The target was a Nudix hydrolase domain-containing protein.

Target sequence: MGYIEDMRNLVGNHPLILIGSHAIILNEKNEILLQLRTDFKRWGIIGGALEYNETLENALNREVYEETGLIIKNPELFRTYSGSDFFQIYPNRDQVHGVLVVYICREFHGELVCDQTESKELRFFPLDELPSNLPPVIEKIITDFQQKQGNA

Starting minibinder sequence: SKEEFIKDLKEFLELSKKYGQSFFKVPLLKFGDLSILIEADKEKNTITATLFEGDEEVDVVTVPKENVEEAYERMKKAIEER

All structures and binding effects described here were model predictions, and experiments might show otherwise.

Carrying P27I and L29G, the binder was predicted to bind less well than the starting design, which served as the initial baseline. Its loop residue P27 and first-strand residue L29 had both rested against target P91. The mutant could not be placed reliably, but losing the rigid proline and the leucine side chain may have loosened this nonpolar contact.

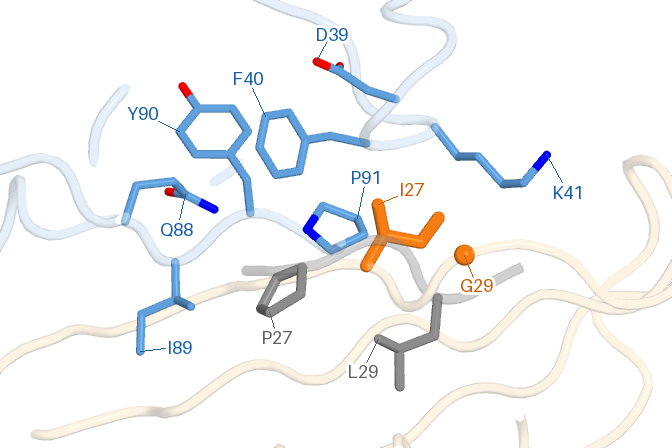
P27I and L29G near target F40, Y90 and P91, with old side chains in gray, new ones in orange and target residues in blue. In every panel, a dashed line is a polar contact in that particular model; the text follows the consensus of the predictions, so the two can differ.

As a result of F24M and L37T, predicted affinity fell sharply. In the baseline, loop residue F24 lay against target F86, L100 and V137, while L37, on the second strand, met target K41 and R42. Both swaps reduced nonpolar bulk, but no dependable complex emerged to show which mattered.

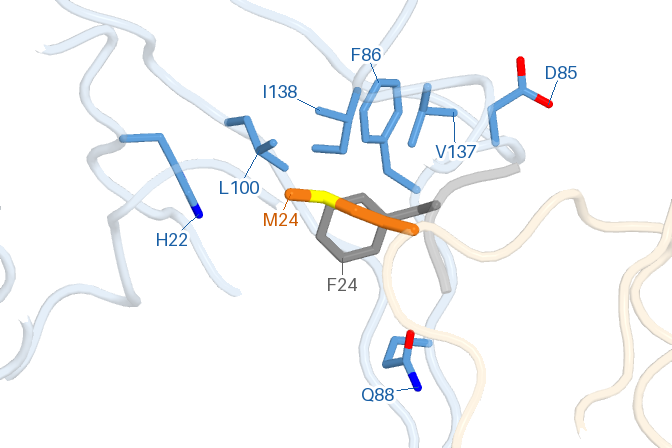
F24M beside target F86, L100 and V137.

F23K with L37F probably impaired binding severely, according to the model. Binder F23 had only grazed target D85, P135 and V137. The binding mode was unresolved, although a rigid ring at position 37 may have fitted poorly against target K41 and R42.

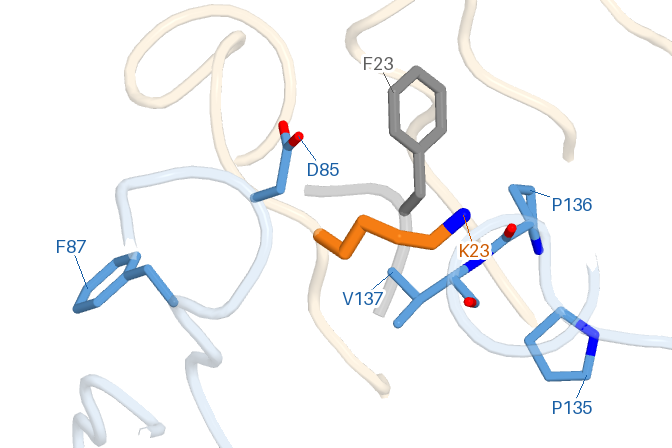
F23K near target D85, P135 and V137.

For E11D, F12W, S22L and F24Y, the computed verdict was weaker binding. On the binder's first helix, E11 had formed a salt bridge with target R93, and F12 had nestled against I89, Y90, P91 and R93. A shorter acid or larger ring could have disturbed that fit, but the mutant's placement was uncertain and the loop swaps might equally have contributed.

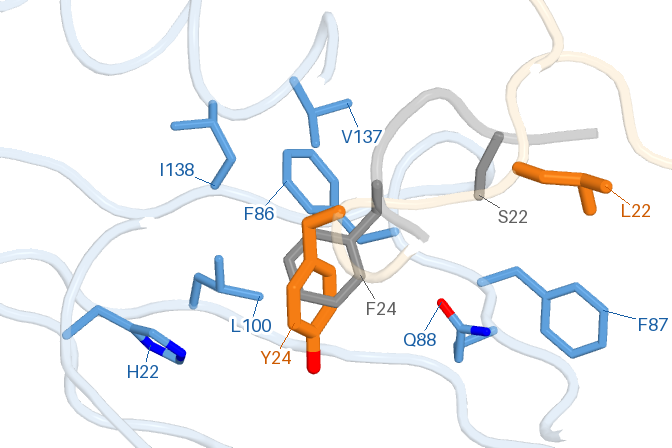
F24Y and S22L with target F86, F87, L100 and V137.

The mutant assessed next bore F12I, F23I, P27A and D55H, and its modelled binding was far weaker than the baseline's. It altered two residues that had touched target P91 and removed the charge through which binder D55 paired with target K41 and K120. These were plausible costs, though no trustworthy structure confirmed them.

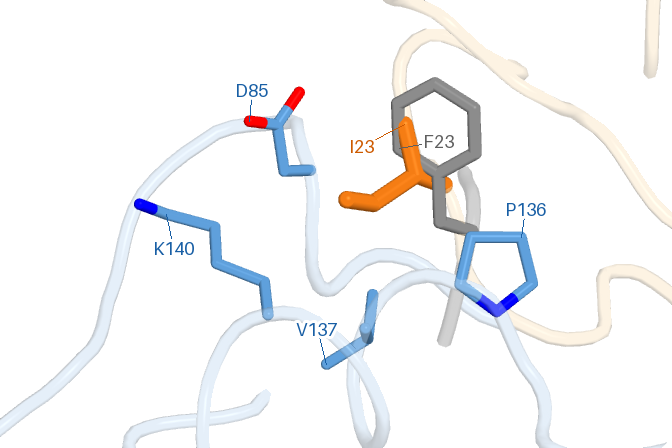
F23I near target D85, P136 and V137.

Carrying F24Q, P27W, L28G and K42N, the binder was greatly impaired in predicted binding and had no well-defined position on the target. Asparagine could not reproduce the salt bridge from binder K42 to target D85, and glycine lacked the side chain that L28 had laid against target K41. No single swap could be blamed.

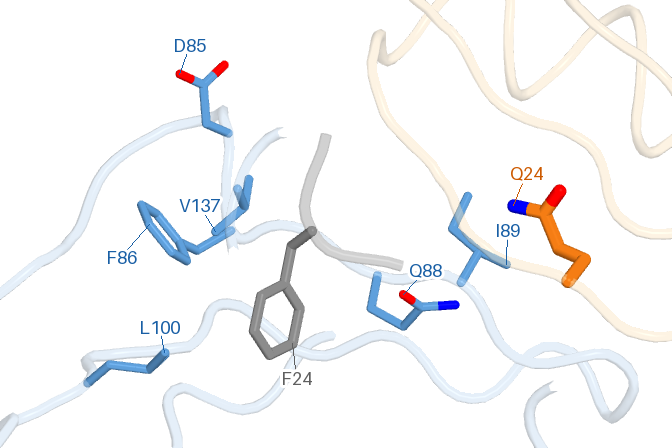
F24Q, overlaid on the baseline pose, near target F86, L100 and V137.

As a result of D8G, S22D, K25E and L28E, expected affinity decreased. Binder K25 had sat close to the similarly charged target R37, so reversing its charge could in principle have helped. Any benefit was perhaps outweighed by losing the salt bridge from binder D8 to target R93, or by crowding acids into one loop; the geometry remained unsettled.

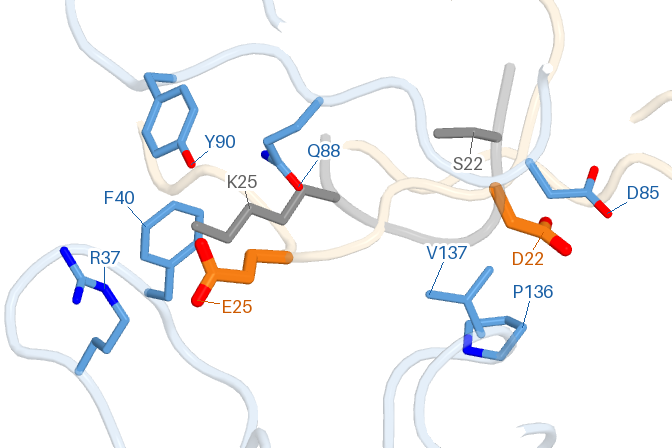
K25E and S22D among target R37, F40, D85 and Q88.

Together, Q21V, F24I, T50W and D55E were predicted to weaken binding greatly. Binder Q21 and T50 had only brushed target F87 and R42, respectively, and D55E preserved the charge facing target K41 and K120. Without a credible pose, the contacts did not explain the size of the loss.

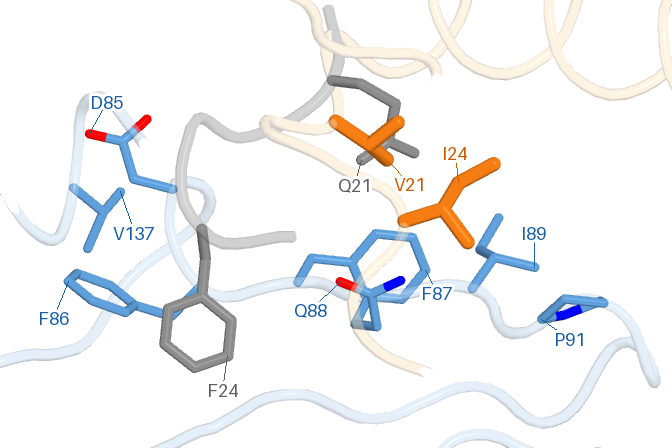
F24I and Q21V, overlaid on the baseline pose, near target F86, F87 and V137.

For F23Q and F24S, the prediction was much weaker binding. Adjacent aromatic residues in the binder loop became polar, including the one lying against target F86, L100 and V137. Polar groups may have suited that surface poorly, but the mutant's arrangement could not be established.

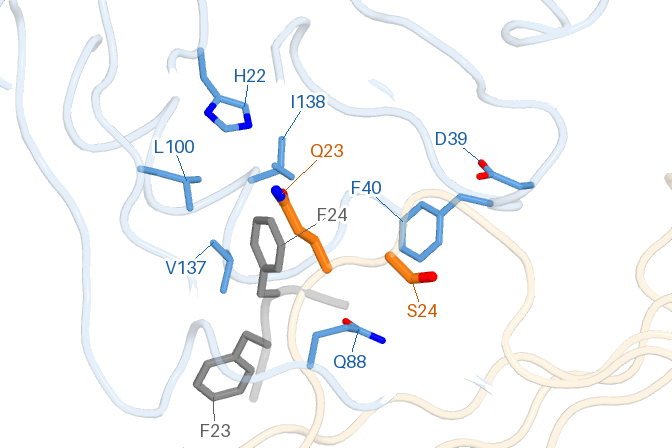
F24S and F23Q, superposed on the baseline pose, near target Q88, L100 and V137.

The mutant combining L15F, Q21L, F23Q and K25M showed stronger computed binding than the baseline. F15 kept the helix's contact with target I89, and L21 settled against target F87, which glutamine had scarcely reached. M25 gave up lysine's contact with target F40 and hydrogen bond to the Q88 backbone, but also removed a positive charge near target R37. Q23 only skimmed target P135, while binder P27 gained contact with target Y90. Better nonpolar packing and less repulsion plausibly contributed, and all four swaps entered the baseline.

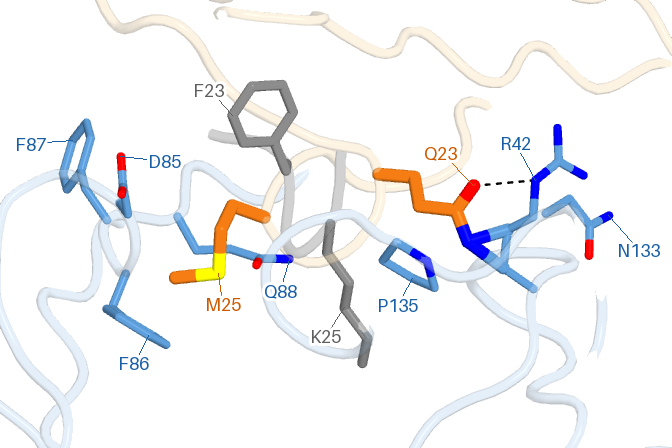
F23Q and K25M near target F87, Q88 and P135, with the old binder laid onto the new pose.

Carrying Q23T and L28R, the binder was predicted to bind less well than this new baseline. T23 made only glancing contacts. L28 had leaned on target D39 and K41 and shared a backbone hydrogen bond with D39, whereas R28 retained only the D39 packing. Repulsion from target K41 may have displaced the arginine.

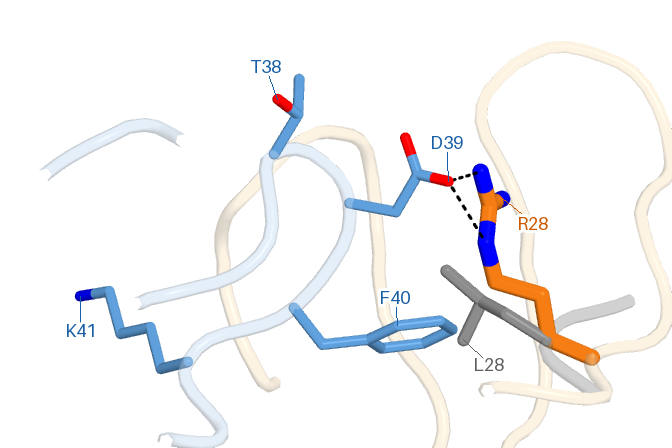
L28R beside target D39, F40 and K41.

As a result of F24G and K30A, predicted affinity rose substantially. Glycine surrendered the ring's contacts with target F86, L100 and V137, and binder L28 no longer lay against target D39, but neighbouring loop residues engaged instead. Binder S22 hydrogen-bonded to the backbone of target Q88, V26 rested on that same residue, and M25 reached target I138. Glycine's small size and flexibility may have let the loop reseat, although its effect was not separated from that of K30A, which removed a faint contact with target T38. Both swaps were carried forward.

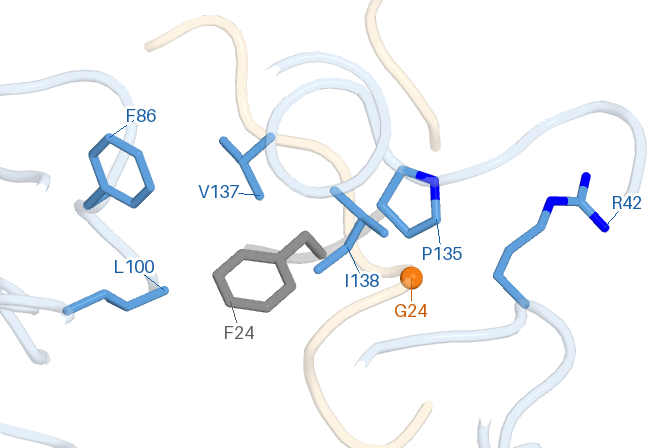
F24G with target F86, L100, P135, V137 and I138.

L21Y, G24I, M25Q and L37W probably impaired binding heavily, the model indicated. No reliable complex was obtained. Isoleucine may have obstructed the reseated loop, and glutamine put a polar group where binder M25 had met target P135 and I138. The large rings at binder positions 21 and 37 may also have fitted less well than the leucines.

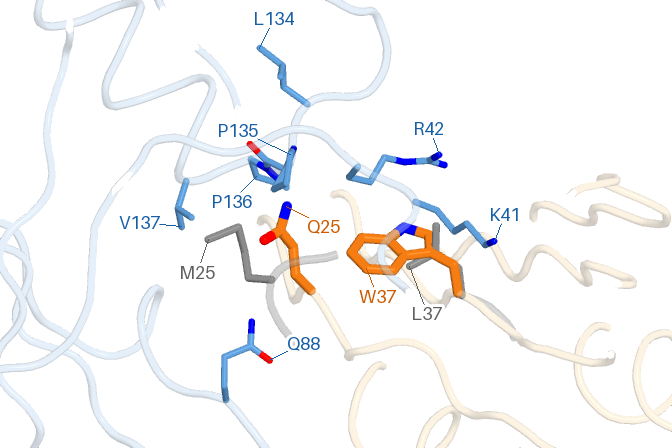
M25Q and L37W, overlaid on the baseline pose, near target K41, R42 and P135.

For Y19H and K65V, the computed verdict was a large loss of binding. Helix residue Y19 had covered target F87 and I89, whereas histidine held no lasting contact. The binder shifted: F15 gained target F87, but L21 lost I89, S22 its bond to Q88, and M25 its contact with I138. Since binder position 65 made no steady contact in either form, the smaller, more polar ring at 19 was the likelier cause.

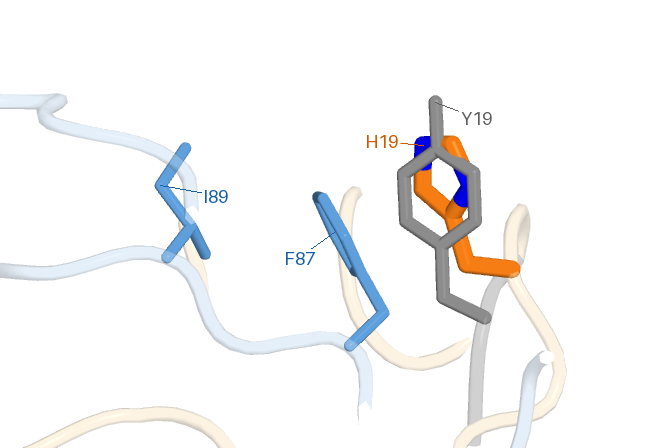
Y19H beside target F87 and I89.

When F15L, S35D, E39R and F52A were assessed together, modelled binding was far below the baseline's. E39R placed a positive charge where the binder's second strand had formed a salt bridge with target R42. F52A and F15L removed rings lying against target K41 and I89, respectively. Repulsion and lost packing were reasonable explanations, though the pose was indeterminate.

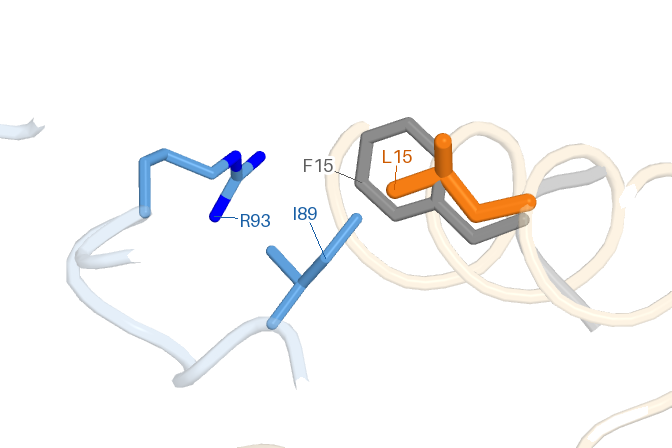
F15L, superposed on the baseline pose, near target I89 and R93.

Carrying F12L, L21K, S22G and G24F, the binder was expected to bind much more weakly, and it could not be positioned with confidence. The swaps shrank the side chain facing target Y90 and P91, introduced charge beside target F87 and I89, and removed the serine bonded to target Q88. Restoring binder F24 may also have opposed the loop's new arrangement.

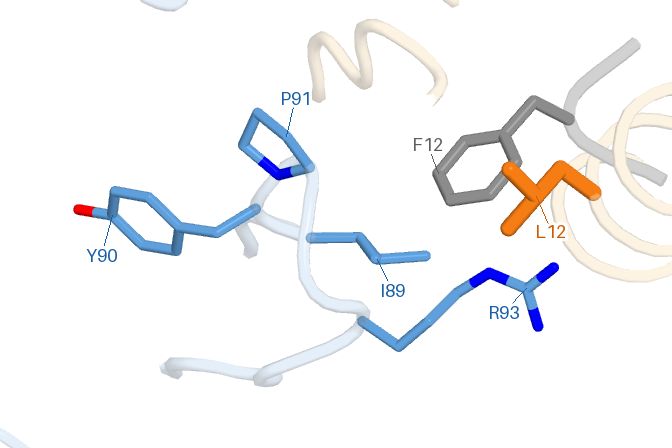
F12L against target I89, Y90, P91 and R93.

The best design overall carried L15F, Q21L, F23Q, F24G, K25M and K30A, and was predicted to bind far better than the start.

Final sequence: SKEEFIKDLKEFLEFSKKYGLSQGMVPLLAFGDLSILIEADKEKNTITATLFEGDEEVDVVTVPKENVEEAYERMKKAIEER

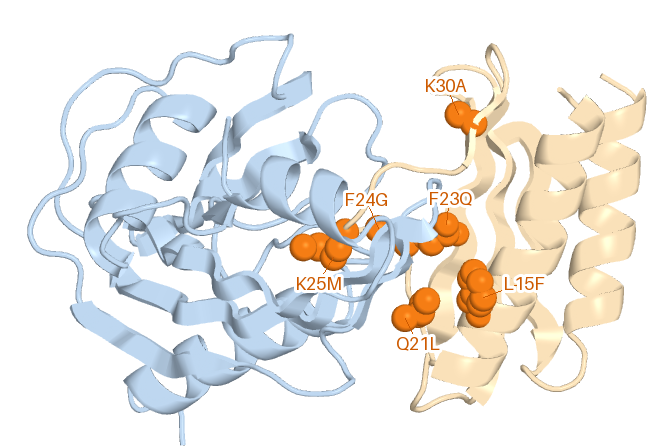
The final complex, with the target in pale blue, the binder in pale orange and side chains that differ from the start as orange spheres.

The predictions favored a binder that covered the target strand from F87 to R93 with aromatic residues at positions 12, 15 and 19 and compact nonpolar ones at 21, 26, 27 and 29. In the loop, they favored glycine at 24, accompanied by a serine at 22 bonding to target Q88 and a methionine at 25 reaching target P135 and I138. Around this core, the preferred design kept complementary charges: binder D8 and E11 for target R93, E39 for target R42, D55 for target K41 and K120, and K42 for target D85. Binder L28, L37 and F52 supplied nonpolar surfaces for target K41 and R42. Although every swap was tested in combination, the predictions argued against positive charge facing those basic residues, polar or smaller groups over target F87 and I89, and renewed bulk at binder position 24.